The binder covers a mostly helical surface of a YdhR family protein from Alphaproteobacteria, where polar and charged side chains surround a few hydrophobic ones. Every structure and outcome here comes from prediction, and none has been measured.

Target sequence: MPLPLNMEIIDMAIILQVNYTPSAQQDQQSDAARIESAENIAKNVAGLQWKVWISNTTEKLRGGIYLFDDLDSAKAWGEGNLRERLAAGGGTNISITYFEANEKLSAITRATFSKSAIAA

Starting binder, a 75-residue helical minibinder: MEKELIKEMKELYALLNKIEVTPEEQEAYSQIVAKFDNILINASNGKASPEELEEAIEELKKTIAALEEKLKKQQ

Each round makes one or more swaps in the running best, initially the starting binder, and is compared with it. Residues belong to the binder unless marked as the target's.

## Round 1: position 29

Tyr29, in the second helix, lies against target Gln25 and hydrogen-bonds to it. What does p.Tyr29Ser do?

Result: The modelled interaction gets weaker, and the swap is dropped. Ser29 only grazes target Gln25. It still has a hydroxyl, but probably lacks the reach and broad surface of an aromatic ring.

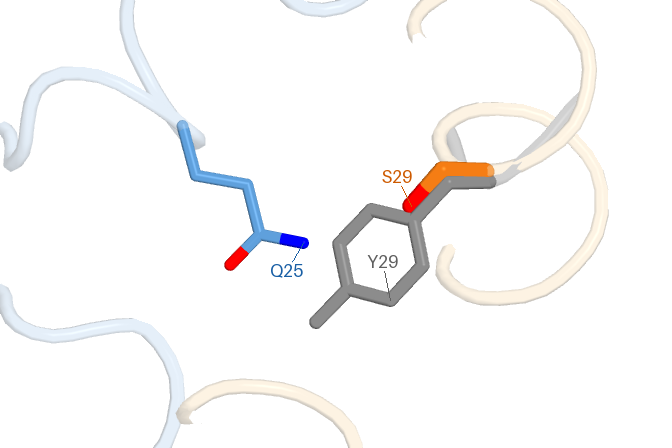
The p.Tyr29Ser swap beside target Gln25, with the old side chain gray, the new one orange and target residues blue. Throughout, dashed lines are the polar contacts of just the one model drawn; a bond that most other predictions lack is treated as absent in the text.

## Round 2: position 47

Lys47, in the loop after the second helix, rests on target Asn44. How does p.Lys47Leu fare?

Result: The modelled interaction is essentially unchanged, so Lys47 stays. Leucine touches the same asparagine, suggesting that this contact needs no positive charge.

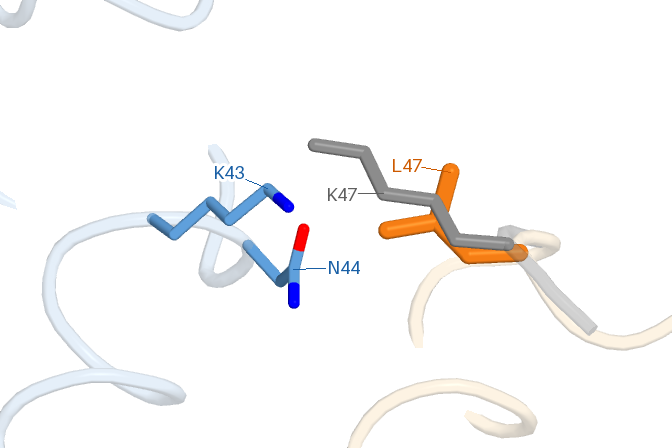
The p.Lys47Leu swap near target Lys43 and Asn44.

## Round 3: position 45

Asn45, at the end of the second helix, hydrogen-bonds to the backbone of target Ala46. What follows from p.Asn45Gln?

Result: The modelled interaction gets much stronger, making this the running best. Gln45 keeps the bond and adds contact with target Val45, while binder Ile41 now meets target Ile41. The extra methylene probably lets the amide reach its partner while covering hydrophobic surface.

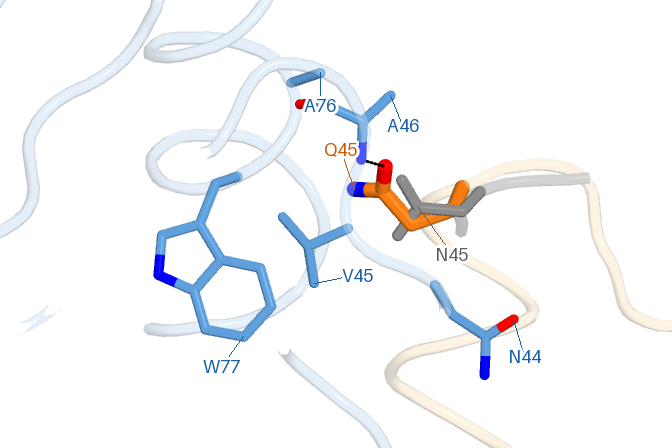
The p.Asn45Gln swap near target Val45, Ala46 and Trp77.

## Round 4: positions 29, 31 and 34

Along the second helix, Tyr29 bonds to target Gln25, Gln31 skims target Ala32, Ala33 and Glu36, and Ala34 touches target Ala33. What about p.Tyr29Phe/p.Gln31Arg/p.Ala34Val?

Result: A stronger modelled interaction carries all three swaps forward. Phe29 stays against target Gln25 without the hydrogen bond. Arg31 lies across target Ala32 and Ala33 and forms a salt bridge with target Glu36, while Val34 touches target Ala33, Glu36 and Ser37. Charge pairing and fuller packing may both help, but this round cannot separate them.

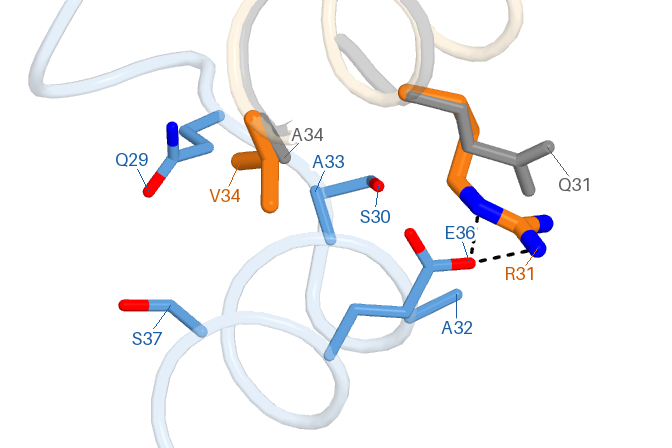
The p.Gln31Arg and p.Ala34Val swaps near target Ala32, Ala33, Glu36 and Ser37.

## Round 5: position 40

Leu40, in the second helix, leans on target Arg85, and its backbone hydrogen-bonds to target Asn81. Does p.Leu40Ile matter?

Result: The modelled interaction holds about steady, and Leu40 remains. Ile40 keeps the arginine contact but loses the bond. New hydrogen bonds from Lys10 to target Asn81 and from Ser44 to the backbone of target Gly80 may compensate.

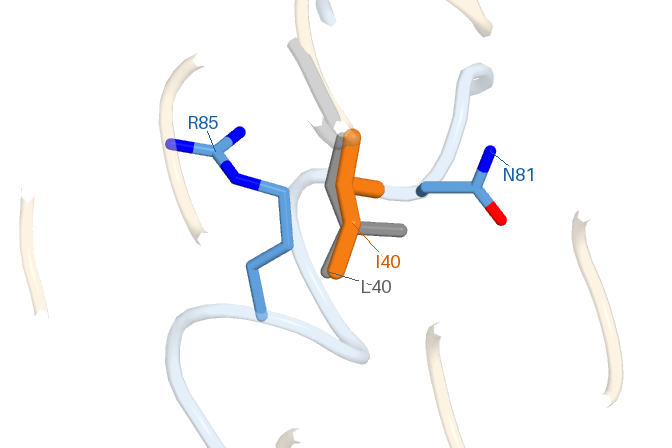
The p.Leu40Ile swap beside target Asn81 and Arg85.

## Round 6: positions 17, 27 and 37

Asn17, in the first helix, touches target Ala88 and Gly89. In the second, Glu27 brushes target Ser30 and Ala32, and Asp37 forms a salt bridge with target Arg85. What comes of p.Asn17Tyr/p.Glu27Met/p.Asp37Glu?

Result: The modelled interaction weakens, and the set is discarded. Tyr17 adds contact with target Gln25, Met27 hardly reaches target Ser30, and Glu37 preserves the salt bridge. These contacts do not explain the decline.

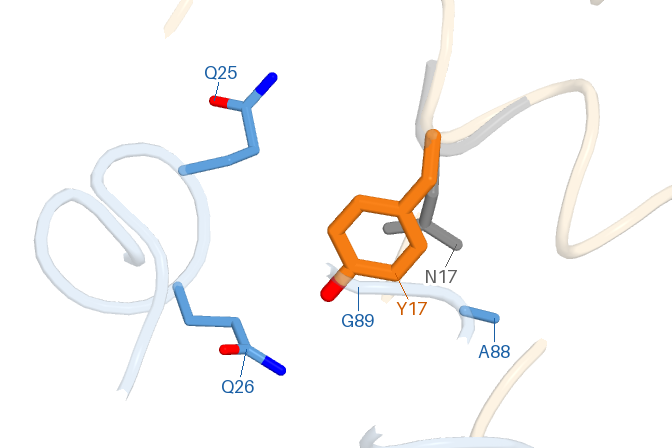
The p.Asn17Tyr swap near target Gln25, Ala88 and Gly89.

## Round 7: positions 10, 47 and 72

Lys10, in the first helix, forms a salt bridge with target Glu84. Loop residue Lys47 bonds to the backbone of target Asn44, and Lys72, in the third helix, has no lasting target contact. How does p.Lys10Ile/p.Lys47Leu/p.Lys72Arg compare?

Result: The modelled interaction gets stronger, and all three join the running best. Ile10 and Leu47 still touch their partners without the polar bonds, and Arg72 stays off the interface. Ala14 gains contact with target Ala88 as Asn17 loses it, and Tyr13 leaves target Arg85. The first helix may sit more favorably, though no single swap can be credited.

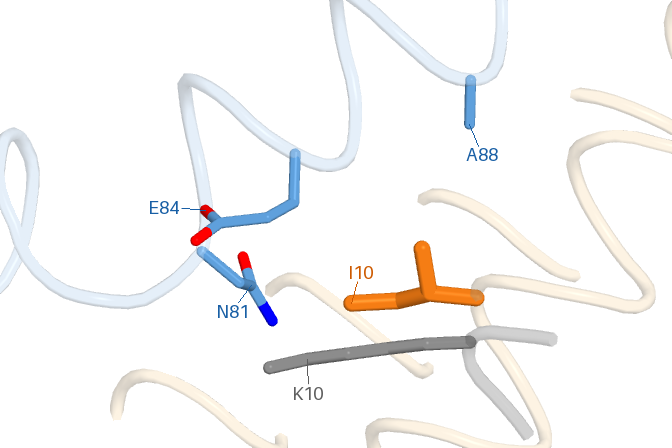
The p.Lys10Ile swap near target Asn81, Glu84 and Ala88.

## Round 8: positions 10, 34 and 45

Ile10 touches target Glu84, Val34 nestles among target Gln29, Ala33, Glu36 and Ser37, and Gln45 meets target Val45 and Ala46. What happens with p.Ile10Ser/p.Val34Tyr/p.Gln45Tyr?

Result: These swaps weaken the modelled interaction and are not kept. Ser10 scarcely reaches target Glu84, and Tyr34 bonds to target Gln29 but leaves target Ala33 and Glu36. Tyr45 reaches target Trp77 yet loses the backbone bond to target Ala46. The new contacts apparently fail to repay those lost.

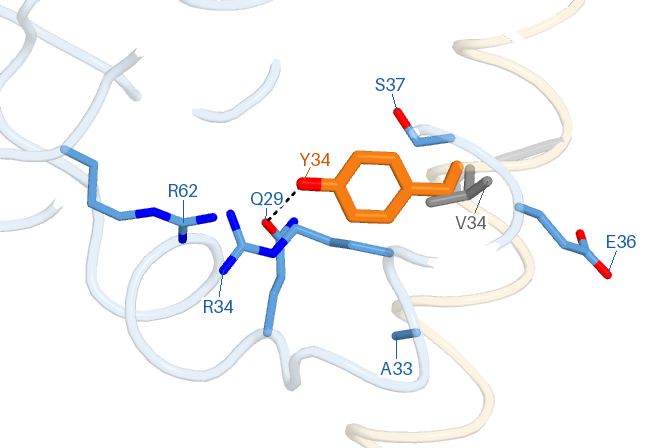
The p.Val34Tyr swap near target Gln29, Ala33, Arg34 and Ser37.

## Round 9: position 38

Asn38, midway along the second helix, hydrogen-bonds to target Asn40. What is the effect of p.Asn38His?

Result: The modelled interaction gets weaker, so Asn38 stays. His38 touches target Asn40 without bonding, and Asn42 loses its own bond to that residue. Val34 and Ile41 also shed contacts. The ring probably disturbs a polar network that a compact amide fits.

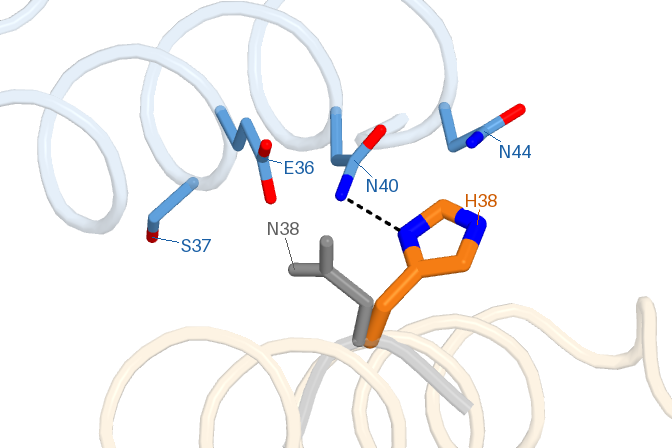
The p.Asn38His swap near target Glu36, Ser37 and Asn40.

## Round 10: positions 14, 20 and 44

Ala14, in the first helix, touches target Ala88, and loop residue Glu20 has no steady partner. Ser44, in the second helix, skims target Ala76, Gly80 and Asn81. What does p.Ala14Met/p.Glu20Ile/p.Ser44Gly bring?

Result: Little changes in the modelled interaction, and the running best stands. Met14 keeps the alanine contact, Ile20 finds no partner and Gly44 remains marginal. Gln26 gains a bond to target Gln25, with no evident net benefit.

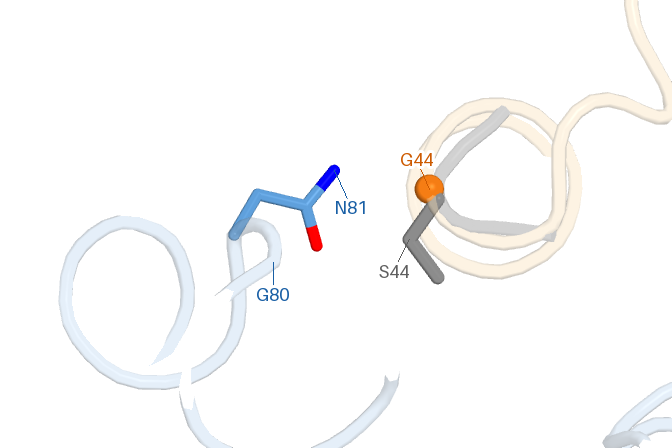
The p.Ser44Gly swap beside target Gly80 and Asn81.

## Round 11: position 10

Ile10 lies against target Glu84. How does p.Ile10Tyr turn out?

Result: The modelled interaction is weaker, and Ile10 is retained. Tyr10 keeps that contact and hydrogen-bonds to target Asn81, while Asn17 regains target Ala88. These gains leave the outcome unexplained, though the bulky ring may fit awkwardly.

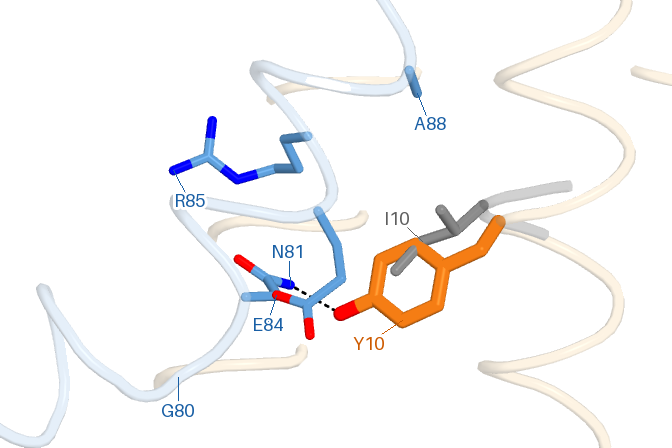
The p.Ile10Tyr swap near target Asn81, Glu84 and Arg85.

## Round 12: positions 27, 38 and 44

In the second helix, Glu27 now hydrogen-bonds to target Ser30, Asn38 bonds to target Asn40, and Ser44 lightly touches the target around Gly80. Where does p.Glu27Lys/p.Asn38Leu/p.Ser44Met lead?

Result: The modelled interaction gets much weaker, and none is kept. Lys27 loses steady contact, Leu38 trades target Asn40 for target Glu36 and Ser37, and Met44 meets target Asn81 and Arg85. Binder Ser30 also loses its bond to the backbone of target Ser30. Broken hydrogen bonds along the helix are a plausible cause.

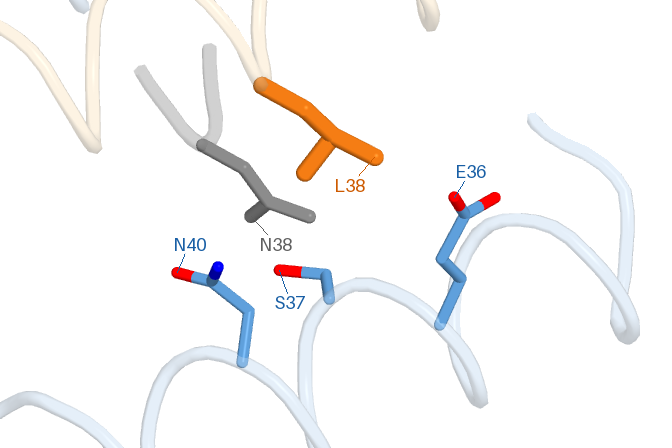
The p.Asn38Leu swap near target Glu36, Ser37 and Asn40.

## Round 13: position 34

Val34 touches target Gln29, Ala33, Glu36 and Ser37. What does the reversal p.Val34Ala do?

Result: The modelled interaction is about the same, and Val34 stays. Ala34 touches only target Ala33, so valine's extra contacts seem to add little. This hints that Phe29 or Arg31 mattered more in round 4.

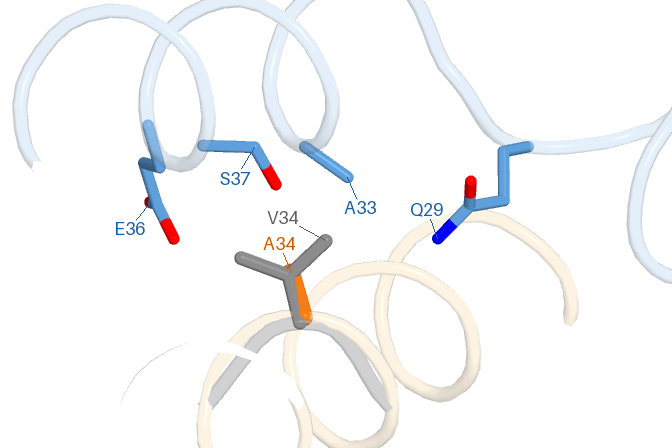
The p.Val34Ala swap near target Gln29, Ala33, Glu36 and Ser37.

## Round 14: positions 27, 29 and 40

Glu27 bonds to target Ser30, Phe29 rests on target Gln25, and Leu40 meets target Asn81 and Arg85. What about p.Glu27Phe/p.Phe29Tyr/p.Leu40Tyr?

Result: A sharp weakening of the modelled interaction rules out the set. Phe27 gives up the bond and touches target Ala32, while Tyr29 stays on target Gln25. Tyr40 keeps the arginine contact without the backbone bond, and binder Ile41 parts from target Ile41. The added bulk may unsettle the second helix.

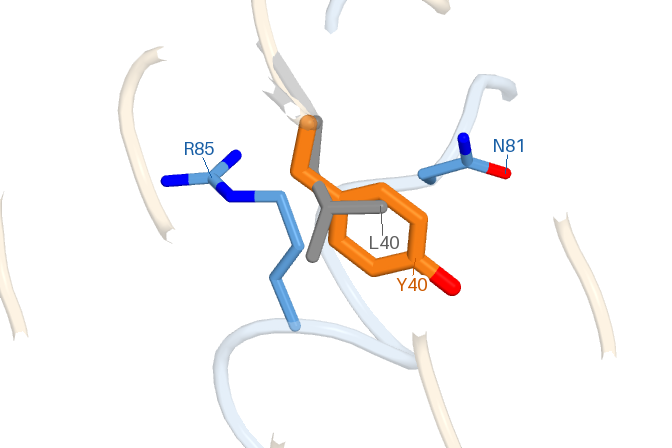
The p.Leu40Tyr swap beside target Asn81 and Arg85.

## Round 15: position 41

Binder Ile41, in the second helix, sits against target Ile41, Trp77 and Arg85. How does p.Ile41Gln fare?

Result: The modelled interaction hardly moves, and isoleucine stays. Gln41 keeps contact with target Trp77 and hydrogen-bonds to target Ser37 and Asn40, while Asn38 loses its bond to the latter. The new bonds seem to offset what is lost.

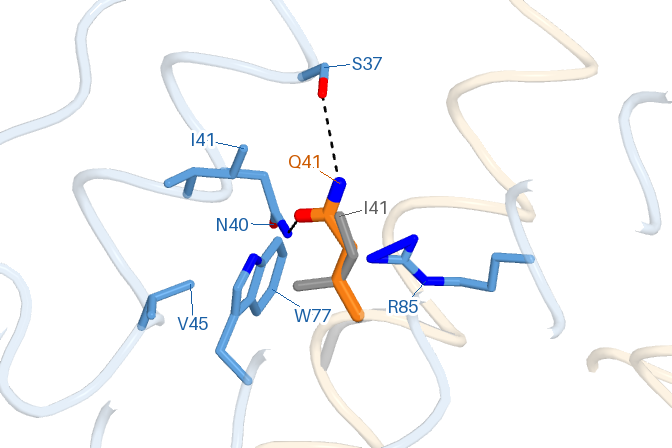
The p.Ile41Gln swap near target Ser37, Asn40, Ile41 and Trp77.

## Round 16: positions 20, 30 and 38

Glu20 has no lasting contact, binder Ser30 touches target Gln29 and bonds to the backbone of target Ser30, and Asn38 bonds to target Asn40. What follows from p.Glu20Thr/p.Ser30Leu/p.Asn38Trp?

Result: The modelled interaction becomes far weaker, leaving the running best in place. Thr20 stays unengaged, Leu30 touches target Gln25 and Gln29, and Trp38 spreads over target Asn40, Ile41 and Asn44. Both original hydrogen bonds vanish, as does Glu27's. Large hydrophobic groups probably suit these polar sites poorly.

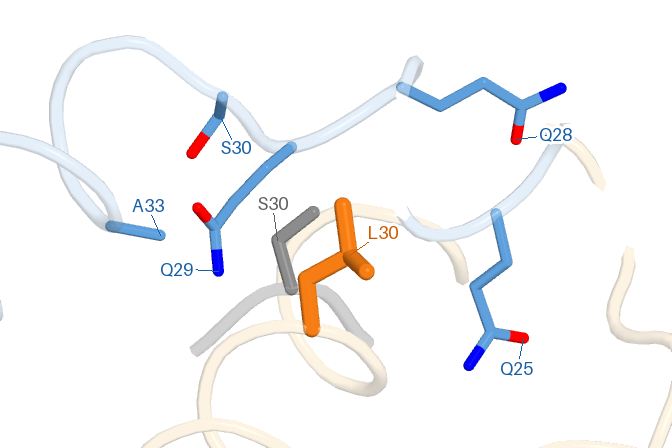
The p.Ser30Leu swap near target Gln25, Gln29 and Ser30.

## Round 17: positions 27, 34 and 45

Glu27 bonds to target Ser30, Val34 lies beside target Ala33, and Gln45 meets target Val45 and Ala46. What comes of p.Glu27Gln/p.Val34Leu/p.Gln45Glu?

Result: The modelled interaction gets weaker, and the swaps are dropped. Gln27 touches its partner without bonding, Leu34 shifts from target Glu36 and Ser37 toward target Arg34, and Arg31 loses its packing against target Glu36. Glu45 keeps glutamine's contacts, though a charge beside a valine may be costly. The blame cannot be apportioned.

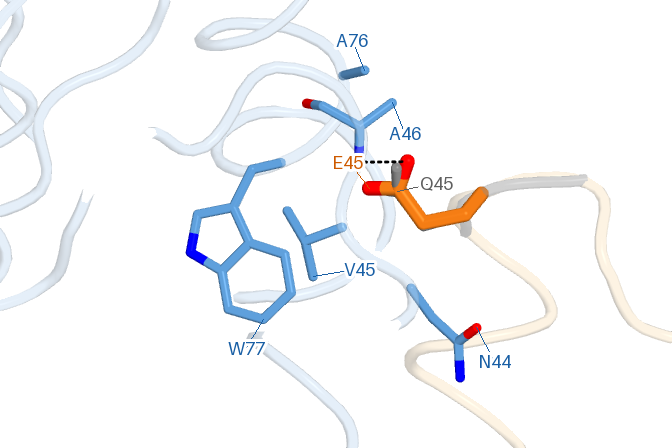
The p.Gln45Glu swap near target Val45, Ala46 and Trp77.

## Round 18: positions 14, 17 and 40

Ala14 touches target Ala88, Asn17 touches target Gly89, and Leu40 meets target Asn81 and Arg85. What happens with p.Ala14Lys/p.Asn17Phe/p.Leu40Asp?

Result: The modelled interaction weakens greatly, and the set is rejected. Asp40 forms a salt bridge with target Arg85, but Lys14 finds no steady partner. Phe17 moves onto target Gln25 as Phe29 leaves it, and Ile10 loses target Glu84. The new charge pair apparently cannot offset this rearrangement.

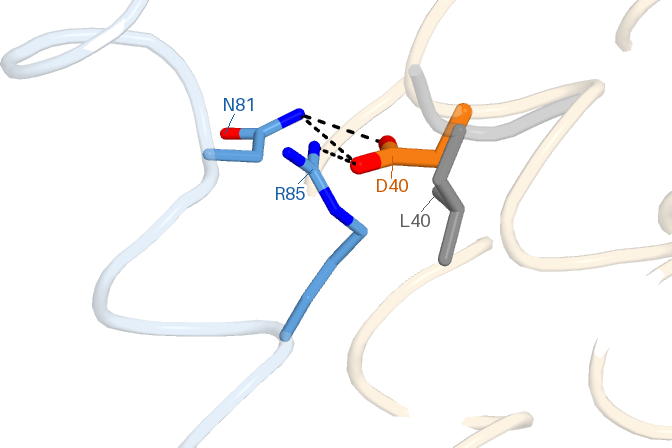
The p.Leu40Asp swap beside target Asn81 and Arg85.

## What the predictions favor

The overall best comes from round 7 and carries the swaps of rounds 3, 4 and 7. Its interface is confidently predicted, and its modelled interaction is much stronger than the starting binder's.

Final binder: MEKELIKEMIELYALLNKIEVTPEEQEAFSRIVVKFDNILINASQGLASPEELEEAIEELKKTIAALEEKLRKQQ

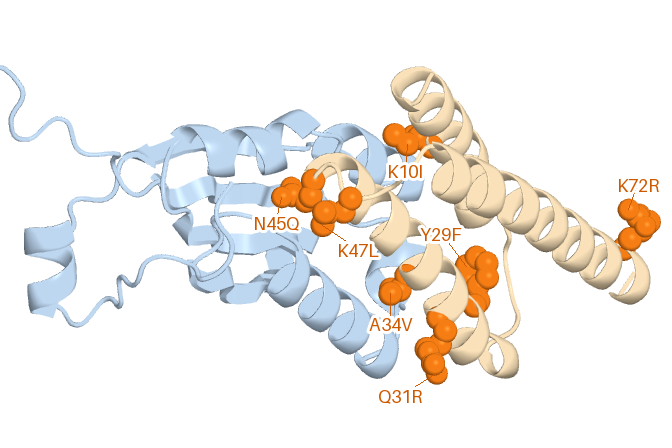
The final complex, with the target pale blue, the binder pale orange and side chains that differ from the start as orange spheres.

The second helix carries most of the interface. The predictions favor glutamine at 45, the clearest single gain, covering target Val45 and bonding to the backbone of target Ala46. They also favor an aromatic ring at 29 against target Gln25, and a compact amide at 38 which, with Asn42, bonds to target Asn40.

With less direct evidence, they favor Glu27 and Ser30 bonding to target Ser30, Arg31 pairing with target Glu36, and Asp37 pairing with target Arg85. Aliphatic side chains suit position 40, against target Arg85, and position 10, against target Glu84. There is some latitude: position 34 accepts alanine or valine, 41 isoleucine or glutamine, and 47 lysine or leucine.

The changes to avoid are serine at 29, histidine at 38 and tyrosine at 10, each of which weakens the modelled interaction alone. Sets that put bulky side chains in place of the hydrogen-bonding residues at 27, 30 or 38 also fare poorly, even when they add contacts.